Target, a secreted protein from Actinomycetes: MPLGKPAAARAHPAPERLPLLLLDVDGVLNPFAARDCPEGYREHGFFPGEEPPVRLCDAHGPWLADLGREFELVWATGWEDQANTFITPVLNLPTLPVVRFPPVPFDPAEKVPAIDAFAGDRPAAWVDDAHTPEALAWARSRTAPTLLVTTDPARGLTADMIQELLCWRGSLEGTGR

Starting design, a 79-residue minibinder: PTKEEMIEALRKQFLKKAGEIEDPKDRKRFLDLMVEALSLLRNNGSPKRVYDILVEMRALNRLDYAKFVKVIRAVIQAN

A model of the two together, with the target as the first chain:
């Protein structure tokens, strides 16, 4: 039995990797552009001085946890490792992988090369408030399924966007991706 | 980088973002906000006003808020 047809030789095909969900923080989880802290959000003073507090919504935790059953969640944010230091614990999320951006600061198009390298040929959704023309061109050029969800930085992530992500995720089942 | 180098980097990036704005009145407003913010940073002015300016600038054109905040924080801490 083990010599002729070992269990390893009849192993299932490796499960398909989950599609990526690439998340920004500011404008997505933090509605920094709202005049006042929106209802359902709490202000956090993670940084000293007169810097604006970071506004987070506890309800996003369960939403993102549910998405984590259907997506591999990844921080794609200028916060980089600080997203796991400050944001992840407030939302009761596990530590997430972090996209590393090149050291050339202030060019929003620079998210695209790093995100492209991270995503490879995997289906990917990317939630951000500041998708550039380069991001739009990138999404159109990919052979892998790609979704951009652009938030209003005064409102951030909404329940409708969660449904959009889940509907898109469901559409991948029919394509075998 | 020195405080002056960081402020010059901010200025270059703000000018790049201003050049993307097609409406002349919005572009002028963005440039006026830039001049005020950089002046406040050079003269150790109100940090709150600098951050408020950044939010208004984001309403006029896309910018990566977190990256600009990181540099502004570094300039303020260099005082």
């Amino acid at each position: 039995m083990p010599l002729g047809k070992p269990a390893a030789a009849r192993a299932h095909p490796a499960p398909e990797r989950l599609p990526l969900l690439l998340l920004d923080v500011d404008g997505v989880l933090n509605p920094f552009a709202a005049r006042d802290c929106p209802e359902g959000y709490r202000e956090h003073g993670f940084f000293p001085g007169e810097e604006p507090p970071v506004r987070l919504c506890d309800a996003h935790g369960p939403w993102l946890a549910d998405l984590g059953r259907e997506f591999e969640l990844v921080w794609a944010t200028g916060w980089e490792d600080q997203a796991n230091t400050f944001i992840t614990p407030v939302l009761n999320l596990p530590t997430l992988p972090v996209v590393r951006f090149p050291p050339v600061p202030f060019d929003p198009a620079e998210k695209v090369p790093a995100i492209d390298a991270f995503a490879g040929d995997r289906p990917a959704a990317w939630v951000d408030d500041a998708h550039t023309p380069e991001a739009l061109a990138w999404a159109r050029s990919r052979t892998a399924p790609t979704l951009l969800v652009t938030t209003d930085p005064a409102r951030g992530l909404t329940a409708d966007m969660i449904q959009e992500l889940l509907c898109w995720r469901g559409s991948l089942e029919g394509t075998g991706r | 980088p020195t405080k002056e180098e960081m402020i010059e980097a901010l200025r270059k990036q703000f000018l790049k973002k201003a050049g993307e704005i097609e409406d002349p009145k919005d572009r002028k407003r963005f440039l006026d906000l830039m001049v005020e913010a950089l002046s406040l940073l050079r003269n150790n002015g109100s940090p709150k006003r600098v951050y408020d300016i950044l939010v208004e600038m984001r309403a006029l054109n896309r910018l990566d808020y977190a990256k600009f905040v990181k540099v502004i924080r570094a300039v303020i801490q260099a005082n």

The site is built mostly from target loops. It includes the aromatic residues F32, F47 and W79, a nonpolar stretch from V104 to F106, and the acidic residues D26, E50, E51, D107 and D129. The binder faces it with helices 1, 3 and 4 and the loop leading into helix 4. All structures and all effects on binding are computed, not measured. Each mutant is compared with the baseline, the best design up to that point.

R73K changes a helix 4 arginine that rests against target F47 and forms a salt bridge with target E51. In the predictions, this change tends to worsen binding. Lysine keeps the salt bridge but loses F47, which suggests that charge is only part of what arginine supplies.

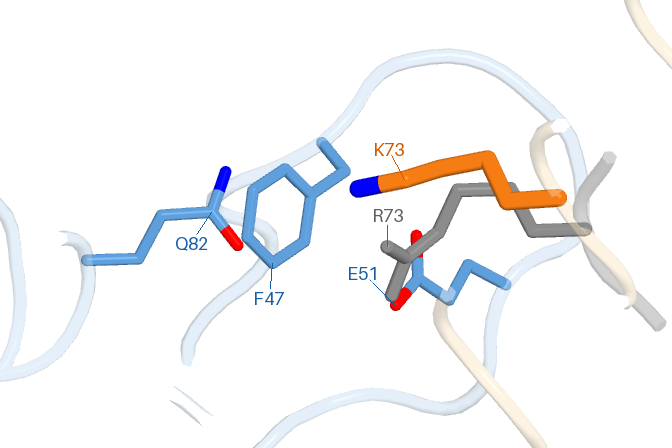
R73K beside target F47 and E51, with the old side chain gray, the new one orange and target residues blue. These views use one predicted model apiece and draw its polar contacts as dashes; the text counts only contacts that most of the models share.

Binder Y65, also on helix 4, lies against target D26 and F32. With Y65Q, the modelled complex seems much more loosely bound. Glutamine reaches the same residues, but its polar amide is probably a poor substitute for a ring next to F32.

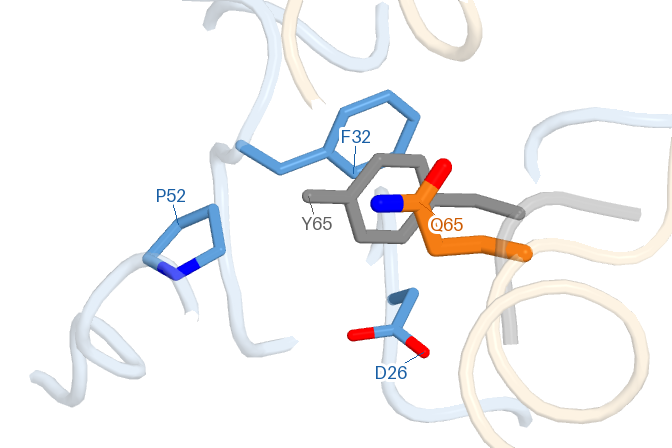
Y65Q with target D26, F32 and P52.

On helix 3, R58 touches target F32 and holds target D129 through a salt bridge and a hydrogen bond to its backbone. Introduced into the baseline, R58E produces a predicted loss in binding. Glutamate still meets F32, but it sets a negative charge beside D129, likely turning attraction into repulsion.

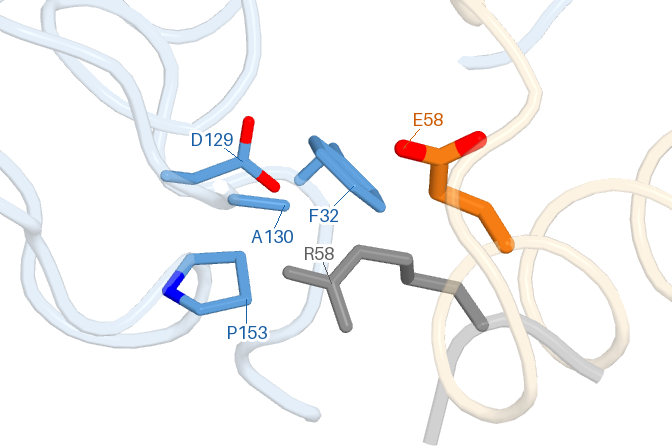
R58E with target F32 and D129.

V71Y enlarges a helix 4 valine that sits against target F106. It is expected to weaken binding. The tyrosine contacts target V104 and P105 instead, perhaps because its ring cannot fit where valine sits.

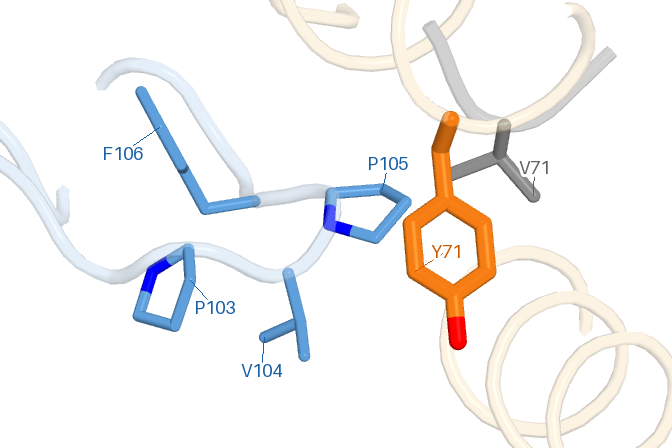
V71Y with target V104, P105 and F106.

R73Q puts a neutral amide in place of the arginine that meets target F47 and E51. In silico, it should lower affinity sharply. No reliable bound arrangement emerges, so its contacts cannot be read, though glutamine cannot form the salt bridge and that is a plausible cause.

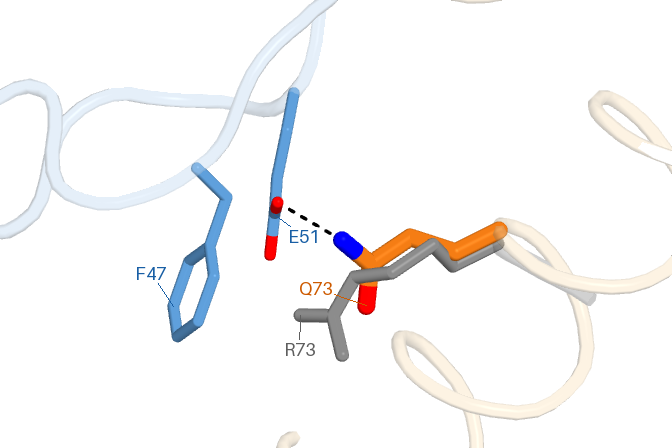
R73Q with target F47 and E51.

V55Y replaces a helix 3 valine that only grazes target F32 and A33. In the computational screen, it is predicted to weaken binding greatly. Tyrosine presses against target F32 and P52, so fuller contact is no guarantee of a better fit. Its bulk may push neighbouring residues out of position.

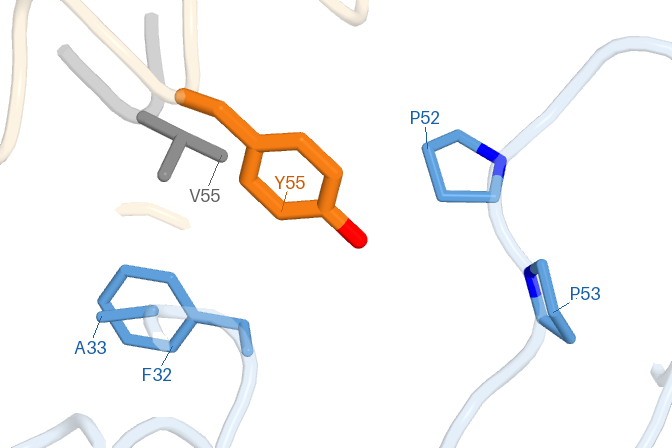
V55Y with target F32, A33 and P52.

Consider R73L, which offers target F47 and E51 a nonpolar side chain in place of arginine. It tends to worsen predicted binding. Leucine touches target F47, E50 and E51 but makes no salt bridge. Arginine therefore seems to do two jobs: lysine keeps the charge, leucine keeps the packing, and glutamine, suited to neither, fares worst.

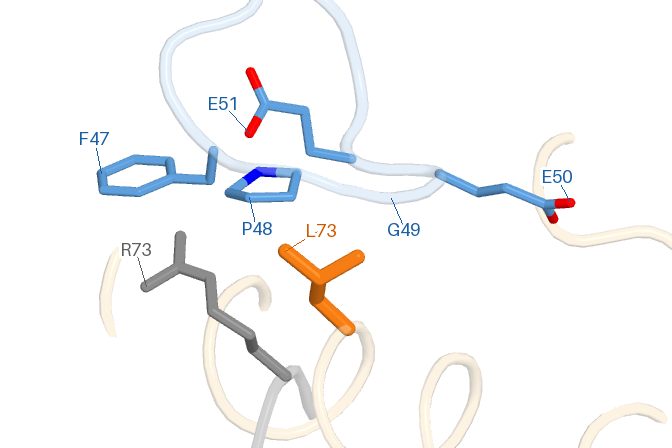
R73L with target F47, E50 and E51.

In the binder's loop, R62 leans on target A130. With R62Y, the computed complex seems more loosely bound. Tyrosine keeps A130 and adds target P108 and T132, so lost packing is not the explanation. Removing a positive charge near an acidic surface may be. Binder R58 also loses its hydrogen bond to the target D129 backbone, but that happens in most of the preceding mutants and says little about this one.

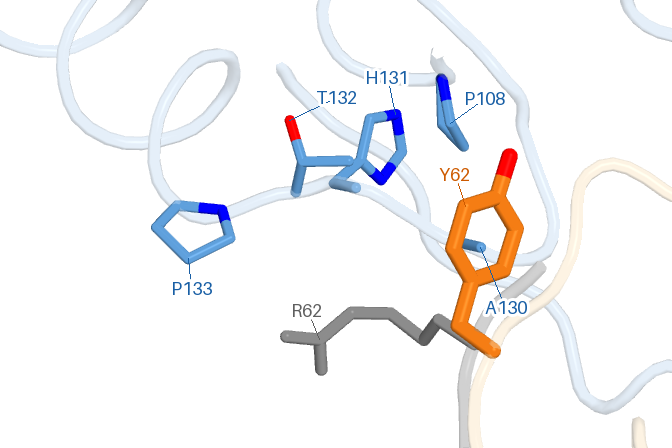
R62Y with target P108, A130 and T132.

R58H exchanges the arginine at target F32 and D129 for a compact ring. Introduced into the baseline, still the starting design, it produces a large predicted gain in binding and is carried forward. Histidine stays against F32 and hydrogen-bonds to D129 without a salt bridge. Taken with R58E, this suggests that the position suits a well-placed hydrogen-bond donor and does not require a full positive charge.

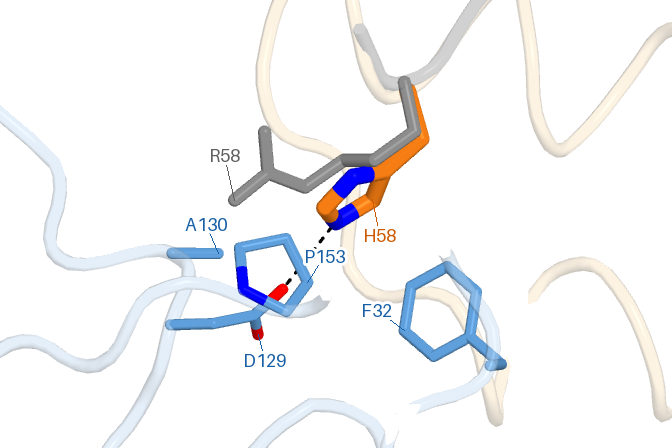
R58H with target F32, D129 and P153.

Q13F alters a helix 1 glutamine that touches target P105 and F106 in the new baseline. It is expected to weaken binding. Phenylalanine keeps those contacts and also reaches target D107, where it may shield the carboxylate from water without offering a hydrogen bond in return.

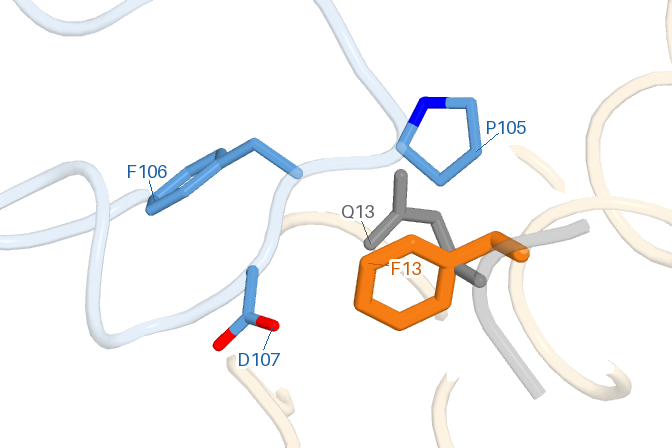
Q13F with target P105, F106 and D107.

L63M changes a loop leucine that makes only glancing contact with target P108 and A130. In silico, it should not appreciably alter affinity, and L63 stays. The more flexible methionine settles against P108, but that contact seems to be worth little.

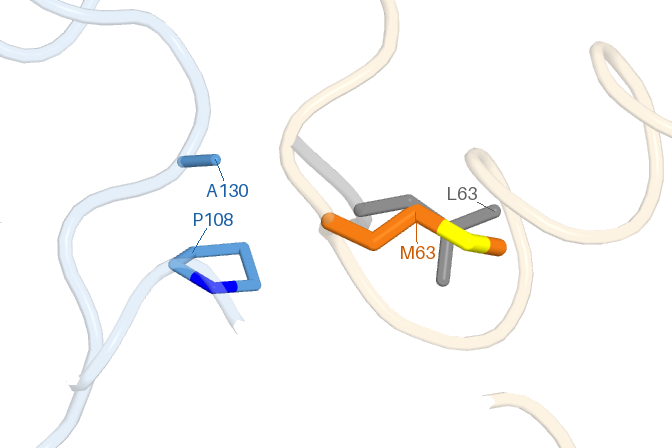
L63M with target P108 and A130.

L63V shortens the same leucine at the fringe of target P108 and A130. It is predicted to leave binding about unchanged and is not kept. Valine just brushes target F106 and P108. Both substitutions fit a peripheral position that tolerates several nonpolar shapes.

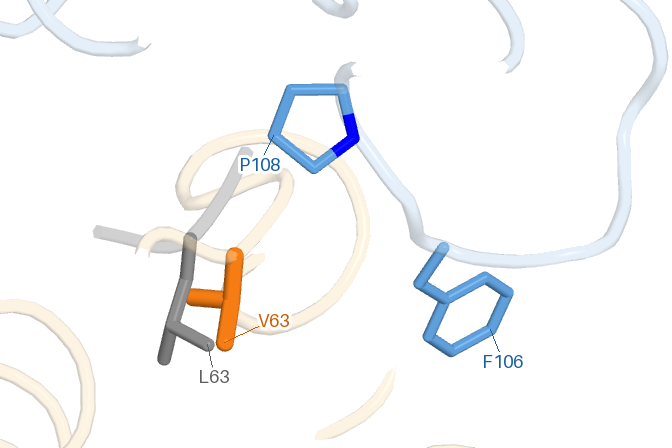
L63V with target F106 and P108.

Consider F68V, which removes a helix 4 ring lying against target F106. It tends to improve predicted binding and joins R58H in the baseline. Valine still touches F106, and binder K16 gains a salt bridge with target E110. The smaller side chain may let the surfaces settle together more easily, although the contacts do not establish this.

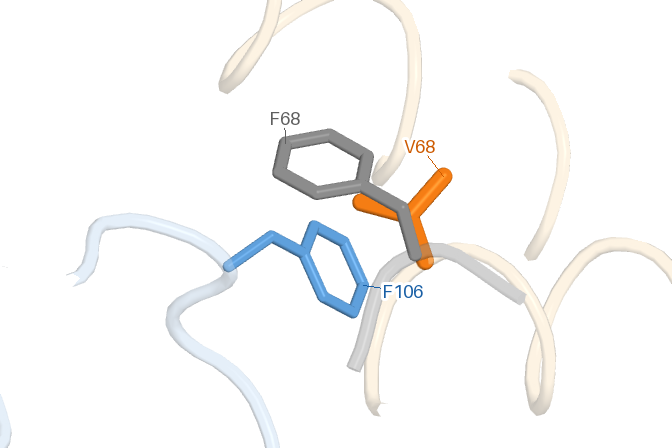
F68V with target F106.

Binder D64, in the loop, rests on target F106 and shares a backbone-to-backbone hydrogen bond with it. With D64N, the modelled complex seems about as tightly bound, so D64 remains. Asparagine preserves both interactions and adds contact with target P108. A bond between backbones does not depend on side-chain charge, which probably explains the tolerance.

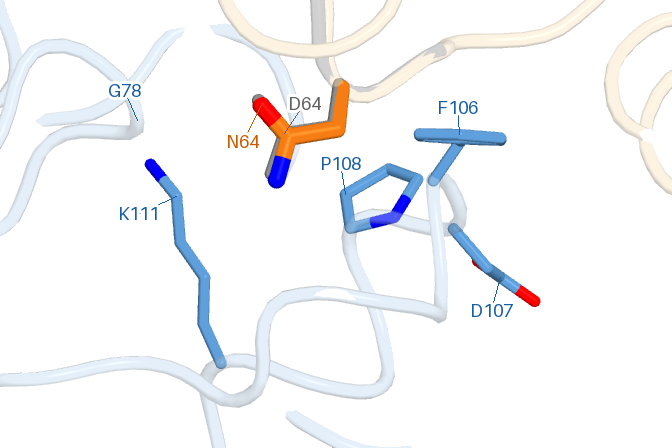
D64N with target F106, P108 and K111.

K67S trims a helix 4 lysine that contacts target G78 and F106 and hydrogen-bonds to the backbone of target P102. Introduced into the baseline, it produces a predicted gain in binding and is kept. Serine lies against target V104 and F106 and hydrogen-bonds to the F106 backbone. Helix 1 contacts also shift: binder A9 and L10 meet target P105, and binder Q13 hydrogen-bonds to target D107. In exchange, L10 and Q13 leave F106, and binder K16 loses target E110. A short polar side chain may allow this target loop to seat more closely.

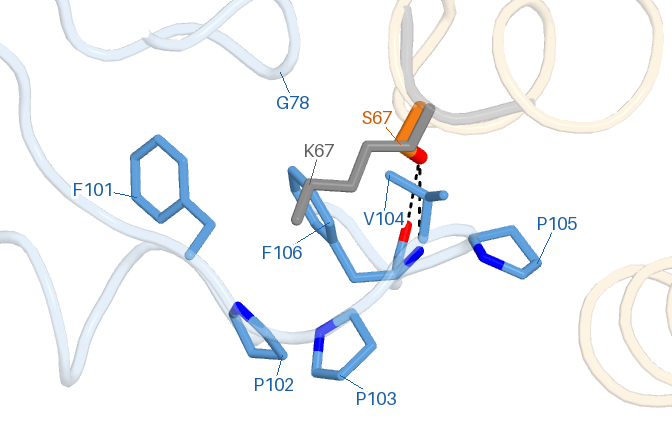
K67S with target G78, P102, V104 and F106.

Y65L puts an aliphatic side chain where tyrosine meets target D26 and F32. It is expected to leave binding much as it is, and Y65 stays. Leucine keeps both contacts, while binder A66 gains target W79 and binder Q13 loses its hydrogen bond to target D107. Set against Y65Q, made on an earlier baseline, this suggests that nonpolar surface matters more here than the ring or its hydroxyl.

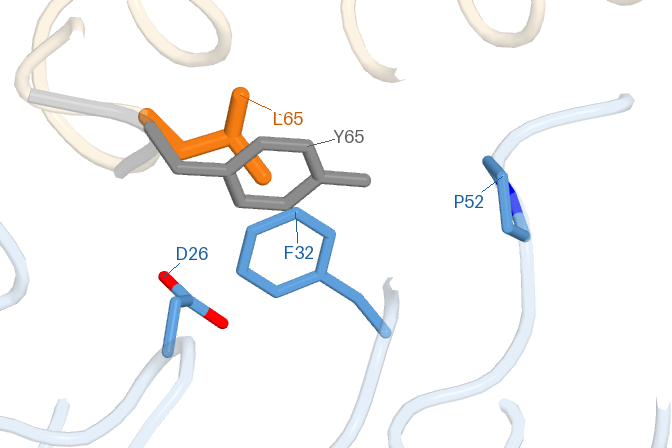
Y65L with target D26, F32 and P52.

The best design of the series combines R58H, F68V and K67S and is predicted to bind far better than the start: PTKEEMIEALRKQFLKKAGEIEDPKDRKRFLDLMVEALSLLRNNGSPKRVYDILVEMHALNRLDYASVVKVIRAVIQAN

Its interface is modelled with confidence.

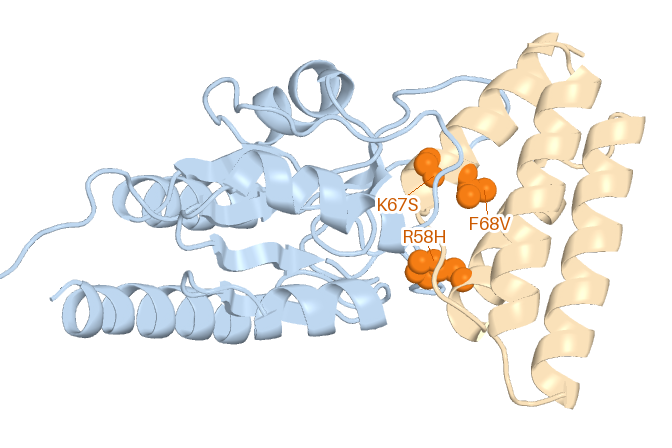
The whole final complex, with the target pale blue, the binder pale orange and the side chains changed by R58H, K67S and F68V as orange spheres.

Around target F32 and D129, the predictions favor histidine at binder position 58, where it can both pack and hydrogen-bond, and tyrosine or leucine at 65. They prefer arginine to tyrosine at 62. At binder position 73 they favor arginine, which serves target F47 and E51 at once. Along the target's V104 to F106 stretch they favor small binder side chains: serine at 67 to bond with the backbone, and valine at 68 and 71. Binder position 63 tolerates methionine or valine, and 64 tolerates asparagine.

The predictions argue against large aromatics at binder positions 13, 55 and 71, an acid at 58, and glutamine at 65 or 73. Overall, they favor side chains that match the space and polarity of each patch over those that simply touch more of the target.